Mutations at the interface of a nanobody and a PqqD family protein

The starting design is a 126-residue nanobody (VHH) set against an HPr-rel-A system PqqD family protein from unclassified Bacteroidota, possibly one domain of it. All structures and effects described here are computational predictions, not measurements.

Target sequence: MQINKNIAISDSGFLFNPATGESYSLNTTGTELLNLIKEGKTLDEITSIFIEKYDTDKITVEKDYQDFTEVIMQYNLSESDAK

Starting binder: EVQLVESGGGLVQAGDSLRLSCTASGRTSSIILIAWFRQAPGKEREFVSVIRWSDLATDYADSVRGRFSISADSAKNTVYLQMNSLKPEDTAVYYCAVHTSRNLIILLVPESFDHWGQGTQVTVSS

In silico complex, binder last:
Amino acid sequence: MQINKNIAISDSGFLFNPATGESYSLNTTGTELLNLIKEGKTLDEITSIFIEKYDTDKITVEKDYQDFTEVIMQYNLSESDAK
Amino acid sequence: EVQLVESGGGLVQAGDSLRLSCTASGRTSSIILIAWFRQAPGKEREFVSVIRWSDLATDYADSVRGRFSISADSAKNTVYLQMNSLKPEDTAVYYCAVHTSRNLIILLVPESFDHWGQGTQVTVSS
């Protein structure tokens, strides 16, 4: 998944989508997930980072990732594949 | 279970400033975001500004960025909206609202907010 490059994120975890005019607030975890996805990290890489950094497990991280990416797609914040 | 009371609205002239207040009571420990929305006659409520309670981070709609400033007094459970360089198009009922659920990402639209104040009228004459 790639994040739409027109999306602006602030250092404090707010997003703006100029295509829709909508704004979003991210918590700390959401901001970290977004940044790692933008860096091109895979789910496996993200899972390893979060397990090392936090007292959490693989299943919890994978669920958060799935929920987050589903919401990102629902809000049209990802790059769509052109056809 | 969270109650919100806005105040500070009024009639002002274009170019004037006005400060709105929003005081929260009840189960204030559950507050994640406090936001200002506004509704002009015949229009839908629109996002104005937000403050995240945990770190006091702020954001603004583009239409008000640079003119409006949101801040908090945590000791009073109160959020302020300082509105400078007011324009006739700022005329609206201003609402304070809170989001209380923990989410990774929250869309800043009225439907995402759980509790609302009664609103305070701001009228800007030319």
């Amino acid at each position: 998944m790639q994040i739409n490059k027109n999306i602006a994120i602030s250092d404090s975890g707010f997003l703006f989508n100029p295509a829709t005019g909508e704004s979003y607030s991210l918590n700390t975890t959401g901001t970290e997930l977004l940044n790692l996805i933008k860096e091109g990290k895979t789910l496996d890489e993200i899972t390893s980072i979060f397990i090392e950094k936090y007292d959490t497990d693989k299943i919890t991280v994978e669920k958060d990732y799935q929920d987050f990416t589903e919401v990102i797609m629902q809000y049209n914040l990802s790059e769509s594949d052109a056809k | 279970e969270v109650q919100l009371v806005e105040s500070g609205g009024g009639l002002v002239q274009a170019g004037d400033s006005l400060r709105l207040s929003c005081t929260a009571s009840g189960r204030t420990s559950s507050i994640i975001l406090i936001a200002w929305f506004r509704q002009a006659p015949g229009k839908e409520r629109e996002f104005v500004s937000v403050i995240r309670w945990s770190d006091l981070a702020t954001d603004y709609a583009d239409s008000v960025r640079g003119r409006f400033s949101i801040s908090a007094d945590s000791a009073k459970n109160t959020v302020y909206l300082q509105m400078n360089s007011l324009k006739p198009e700022d005329t609206a009922v201003y609402y304070c609202a809170v989001h209380t659920s923990r989410n990774l990402i929250i869309l800043l639209v009225p439907e995402s907010f759980d509790h609302w104040g009664q609103g305070t009228q701001v009228t800007v004459s030319s």

Numbering is sequential along each chain, not by an antibody scheme. The binder's CDR3 runs along the target's Glu22–Asn27 segment, largely a strand, and forms backbone hydrogen bonds to it. Binder Leu104 and Ile105 reach the neighboring helices, while CDR2 gathers around target Phe14. Each trial mutates the current lead, the best binder so far.

The first trial combines L107W and L108T. Binder Leu107 rests on target Glu22, Tyr24 and Tyr75, and Leu108 on target Ser23 and Tyr24. The variant is predicted to underperform the starting design by a wide margin. It cannot be docked reliably, so contacts offer no explanation, and both mutations are dropped.

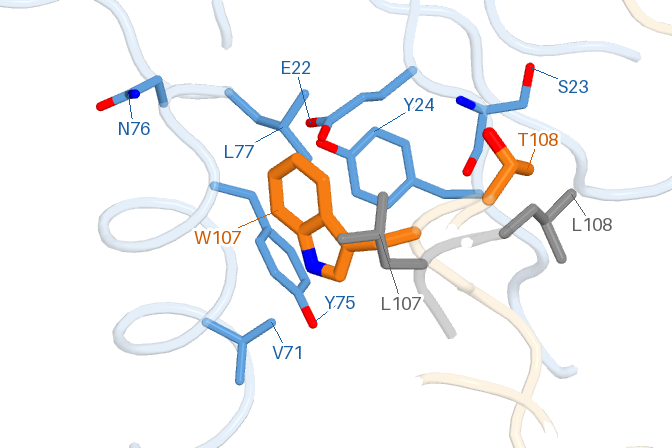
L107W and L108T overlaid on the starting pose near target Glu22, Ser23, Tyr24 and Tyr75, with old side chains gray, new ones orange and target residues blue. Only one of the repeated predictions is pictured each time, with dashes for its possible hydrogen bonds; the description keeps to bonds found in a majority of the models.

L104M replaces a leucine that bonds to the backbone of target Asn27 and contacts Thr29, Gly30, Asp64 and Phe68. Introduced into the binder, it improves predicted affinity. Methionine keeps these interactions and also packs against Asn27, probably because its longer, flexible chain fits the site more closely. The variant becomes the current lead.

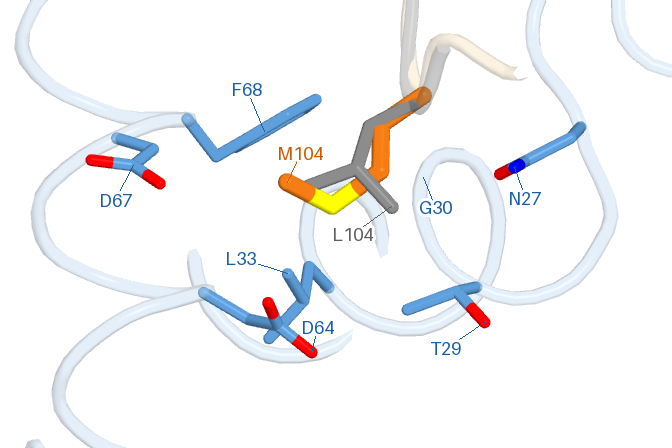
L104M among target Asn27, Thr29, Gly30, Asp64 and Phe68.

A57L and I106W change an alanine against target Phe14 and an isoleucine whose backbone pairs with target Ser25. Together they are expected to make binding far inferior to the current lead's. No dependable binding mode emerges; added bulk could be responsible at either site. Neither is kept.

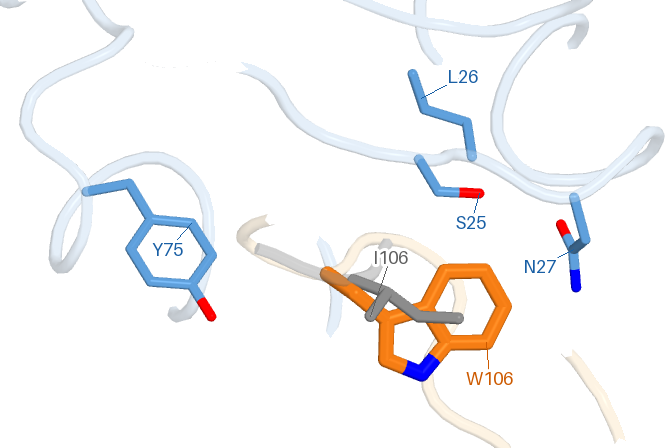
I106W near target Ser25, Leu26, Asn27 and Tyr75.

The next trial pairs N103Q with L107K. Binder Asn103 hydrogen-bonds through its backbone to target Asn27, and Leu107 lies on target Glu22, Tyr24 and Tyr75. The pair stabilizes the modelled complex, and both are carried forward. Gln103 keeps the backbone bond, while Lys107 retains the packing and adds a salt bridge to Glu22. Lysine plausibly suits the site by offering hydrocarbon to the tyrosines and charge to the glutamate, though its contribution is not isolated.

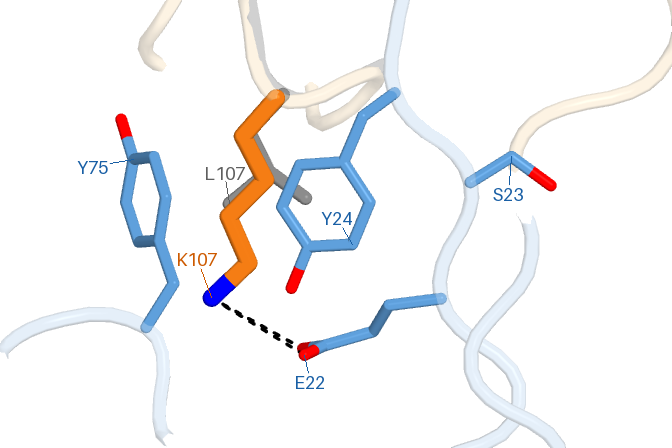
L107K beside target Glu22, Tyr24 and Tyr75.

L108M alters a leucine that touches target Ser23 and Tyr24 and bonds to the Ser23 backbone. This binder roughly matches the current lead in predicted affinity. Methionine keeps the bond and trades Tyr24 for Ser25, apparently an even exchange, and is not adopted.

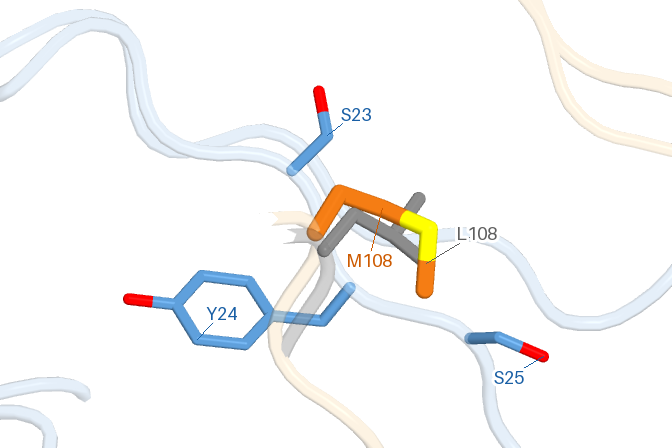
L108M beside target Ser23, Tyr24 and Ser25.

L33N and T58W replace a CDR1 leucine on target Ser25 and a CDR2 threonine that grazes target Ser12 and Phe14. Computed affinity is compromised, and the current lead stands. Binder Asn33 hydrogen-bonds to Ser25 and Leu108 gains contact with it, but Arg52 loses its own bond to that serine, suggesting competition between polar partners. Trp58 only brushes Phe14.

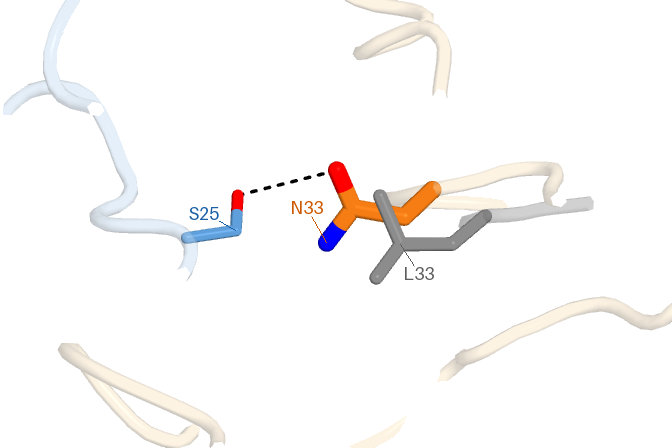
L33N next to target Ser25.

V50F and I106Y introduce aromatic rings where valine contacts target Phe14 and isoleucine pairs with the target Ser25 backbone. The result is a presumably inferior binder, which is set aside. Phe50 stays on Phe14, Tyr106 adds packing on Ser25, and binder Phe47, Ala57 and Asp59 gain contacts. However, binder Leu33 leaves Ser25, and Arg52 loses both Phe14 and Ser25, perhaps crowded out by the rings.

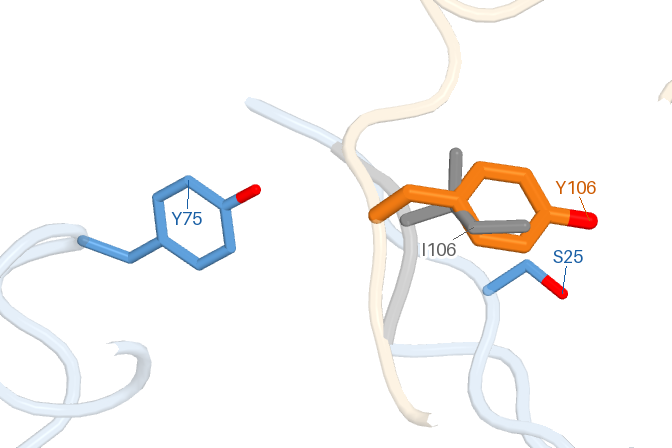
I106Y near target Ser25 and Tyr75.

I106N and L108I affect the residues whose backbones pair with target Ser25 and Ser23, respectively. They are predicted to destabilize the complex and are discarded. Both bonds persist, and Ile108 extends its packing to target Phe14 and Ser25, so the contacts do not explain the decline. Asparagine may favor an extended backbone less than isoleucine does.

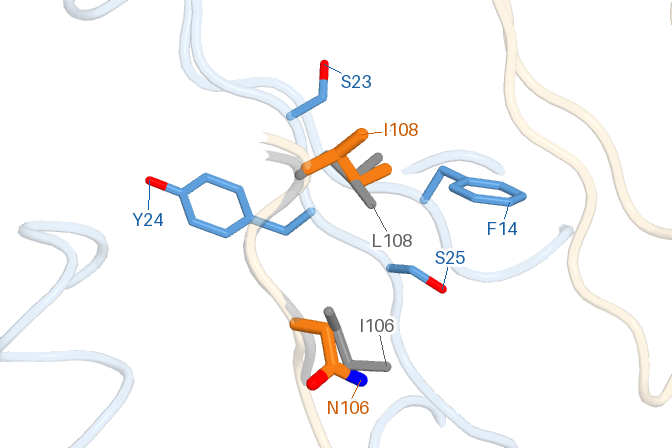
L108I and I106N near target Phe14, Ser23, Tyr24 and Ser25.

D59E lengthens an acidic side chain lying against target Phe14. The variant is computed to bind about as well as the current lead, which is retained. Glutamate makes the same contact, so the extra length seems to add little.

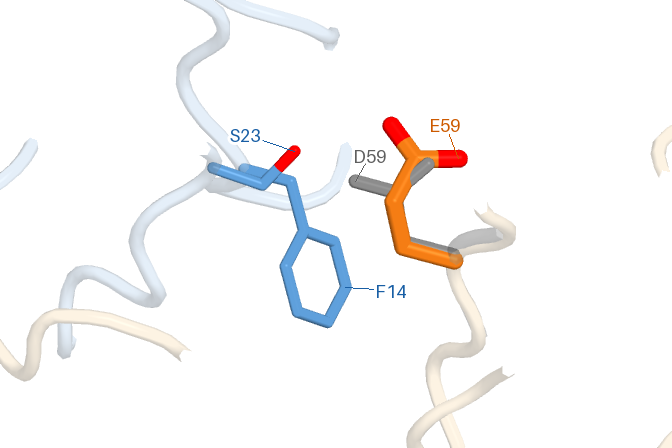
D59E near target Phe14 and Ser23.

T58P and I106R replace the threonine at the fringe of target Ser12 and Phe14 and the isoleucine paired with target Ser25. Predicted affinity is severely compromised, and neither is kept. The backbone pairing survives, but binder Arg52 loses its bond to Ser25 and Ala57 leaves Phe14. Proline may distort CDR2, or the new arginine may disturb Arg52.

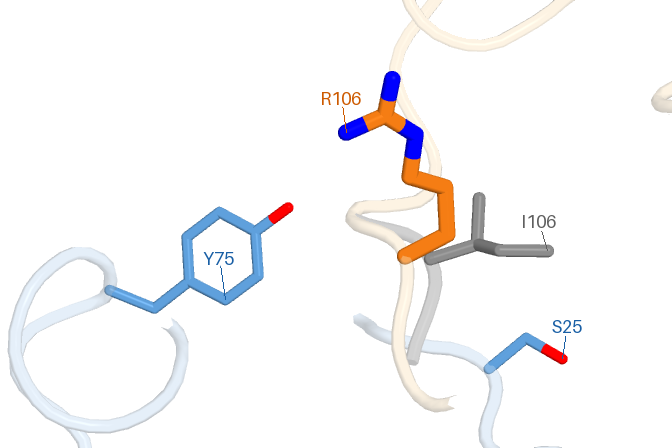
I106R near target Ser25 and Tyr75.

I105A accompanies L108I in the next trial. Binder Ile105 now nestles among target Tyr24, Leu26, Phe68, Val71 and Tyr75, while Leu108 lies on target Ser23 and Tyr24. Expected binding is inferior to that of the current lead, which stays. Ile108 adds target Phe14, but Ala105 only skims the hydrophobic pocket, and that unfilled space is a likely cost.

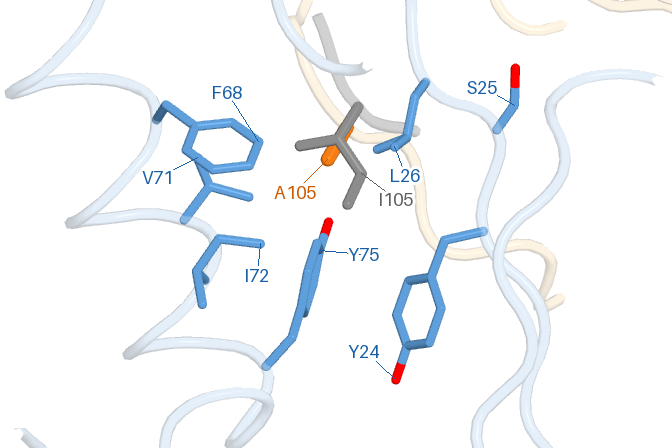
I105A among target Tyr24, Leu26, Phe68, Val71 and Tyr75.

T58H and I106V again change the threonine near target Ser12 and Phe14 and the isoleucine opposite target Ser25. They leave the modelled complex about as stable as before and are not adopted. His58 remains peripheral, and Val106 keeps the backbone bond. Valine shares isoleucine's β-branching, which may preserve the strand's shape.

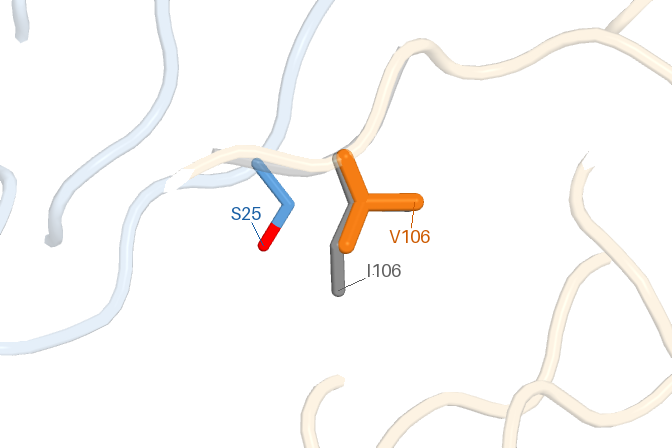
I106V opposite target Ser25.

I106N and K107Q replace the partner of target Ser25 and the lysine that bridges to target Glu22. This binder is predicted to fall far short of the current lead and is dropped. Gln107 still packs on target Tyr24 and Tyr75 but offers Glu22 only a neutral hydrogen bond. Asn106 keeps its backbone bond, while binder Arg52 loses Ser25. The lost charge pairing may compound a poor fit at 106.

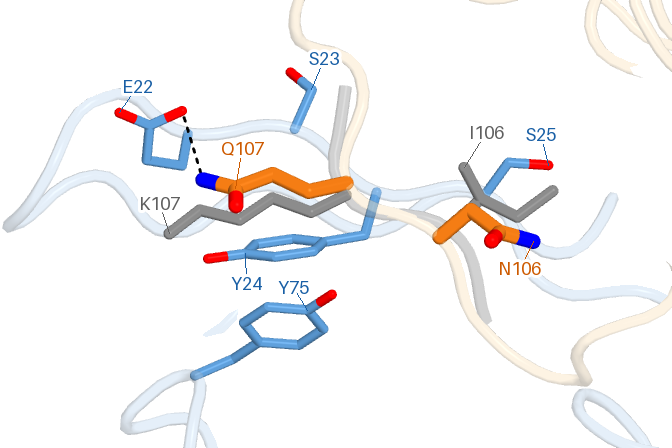
K107Q and I106N along target Glu22, Tyr24, Ser25 and Tyr75.

M104G and K107R alter the methionine spanning target Asn27, Thr29, Gly30, Asp64 and Phe68, and the lysine at target Glu22. Computed affinity drops sharply, and both are discarded. Arg107 preserves the salt bridge and tyrosine contacts, whereas Gly104 retains only its backbone bond. The missing side chain at 104 is the likelier cause.

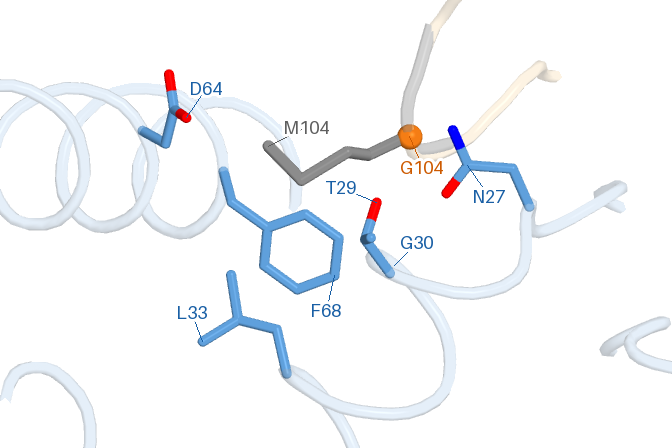
M104G near target Asn27, Thr29, Gly30, Asp64 and Phe68.

Q103D and I106T change residues that bond through their backbones to target Asn27 and Ser25, respectively. They make the binder superior in predicted binding, and it becomes the current lead. Both bonds remain, and neither side chain gains a contact to explain the improvement. Threonine may suit 106 by combining β-branching with polarity, but its effect cannot be separated from aspartate's.

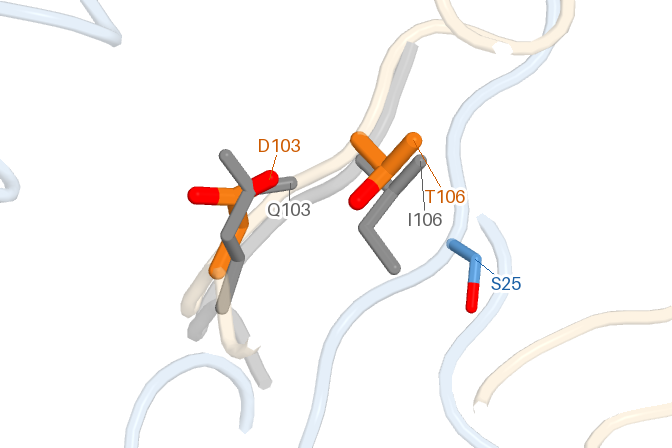
I106T with Q103D, shown with target Ser25.

A57Q replaces the alanine against target Phe14. Modelled stability is essentially unchanged, so alanine stays. Glutamine packs on target Ser12 instead, apparently a contact of similar worth.

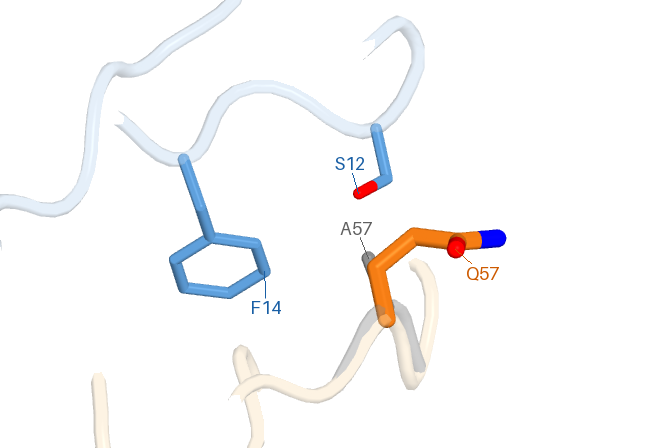
A57Q near target Ser12 and Phe14.

R52N and D103R are tested together. Binder Arg52 lies on target Phe14 and hydrogen-bonds to Ser25 and the backbones of Ser12, Gly13 and Leu26; binder Asp103 bonds through its backbone to target Asn27. The variant underperforms the current lead in the prediction and is dropped. Arg103 keeps its bond, but Asn52 makes no lasting contact, probably being too short to replace arginine's network. Binder Met104 also shifts from target Thr29 to Leu33.

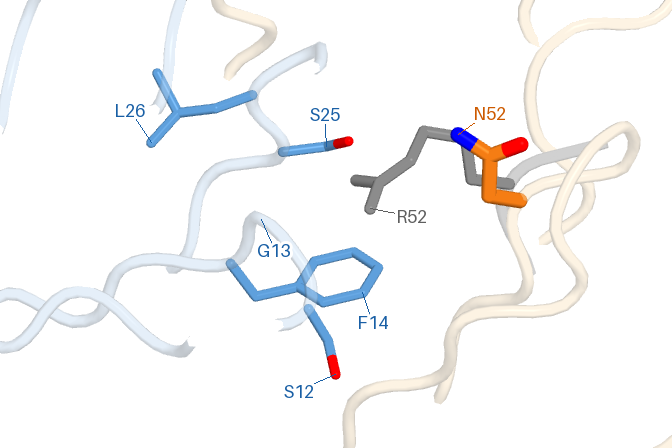
R52N near target Ser12, Gly13, Phe14, Ser25 and Leu26.

V50L and M104T replace the valine on target Phe14 and the methionine reaching target Gly30, Asp64 and Phe68. Predicted affinity is reduced, and neither is kept. Leu50 still touches Phe14, but Thr104 reaches only target Asn27 and Thr29. Binder Ile105 loses Phe68, and Arg52 loses Gly13. Threonine seems too short for this site, although leucine may share the cost.

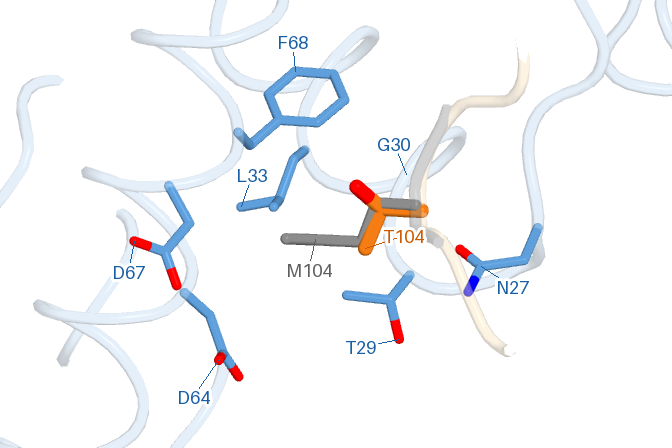
M104T near target Asn27, Thr29, Gly30, Asp64 and Phe68.

V50F alone enlarges the valine against target Phe14. Expected binding is inferior to the current lead's, so valine remains. Phe50 contacts Phe14 and Ser25, and binder Phe47, Ala57 and Asp59 gain contacts with target Phe14, Ser12 and Ser10, respectively. Yet binder Arg52 and Ala57 lose Phe14, and Arg52 loses its bond to Gly13. The ring appears to displace interactions worth more than those it adds.

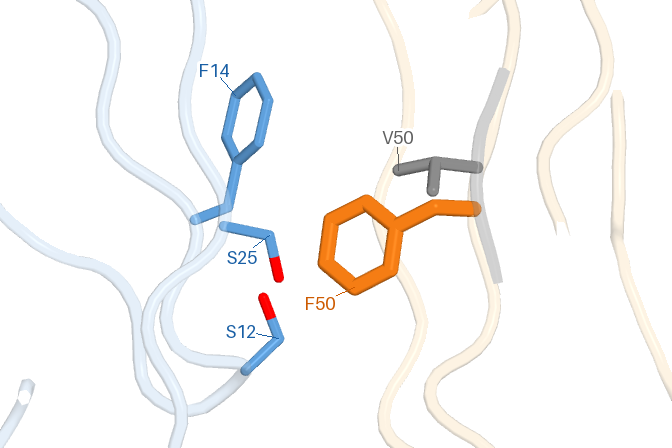
V50F near target Ser12, Phe14 and Ser25.

The best design overall carries N103D, L104M, I106T and L107K. It has a confidently modelled interface and is predicted to bind far better than the starting design.

Final binder: EVQLVESGGGLVQAGDSLRLSCTASGRTSSIILIAWFRQAPGKEREFVSVIRWSDLATDYADSVRGRFSISADSAKNTVYLQMNSLKPEDTAVYYCAVHTSRDMITKLVPESFDHWGQGTQVTVSS

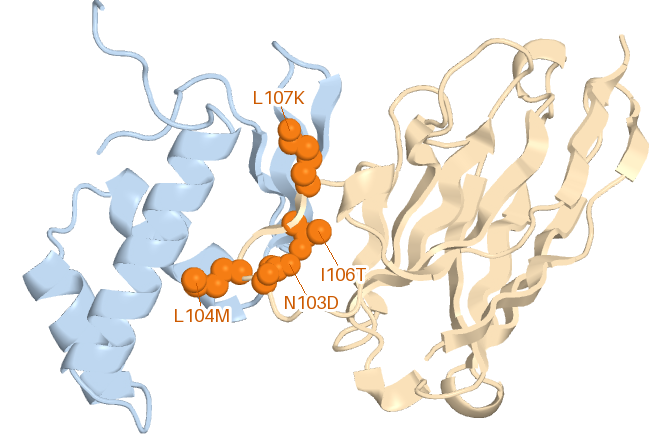
The final complex, with the target pale blue, the binder pale orange and side chains that differ from the start as orange spheres.

For this target, the predictions favor a CDR3 whose backbone pairs with target Ser23, Ser25 and Asn27. Along it, they favor methionine at binder position 104 and a hydrophobic residue such as isoleucine filling the pocket at 105. Position 106 appears to prefer a β-branched residue, and 107 a long, positive side chain that lies on the tyrosines and reaches target Glu22. In CDR2, they favor Arg52 with its hydrogen bonds intact and a compact valine at 50, while positions 57, 59 and 108 tolerate some substitution. They weigh against phenylalanine at 50 and, on the evidence of paired mutations, against shortening 52, 104 or 105 and against asparagine, arginine or aromatic rings at 106.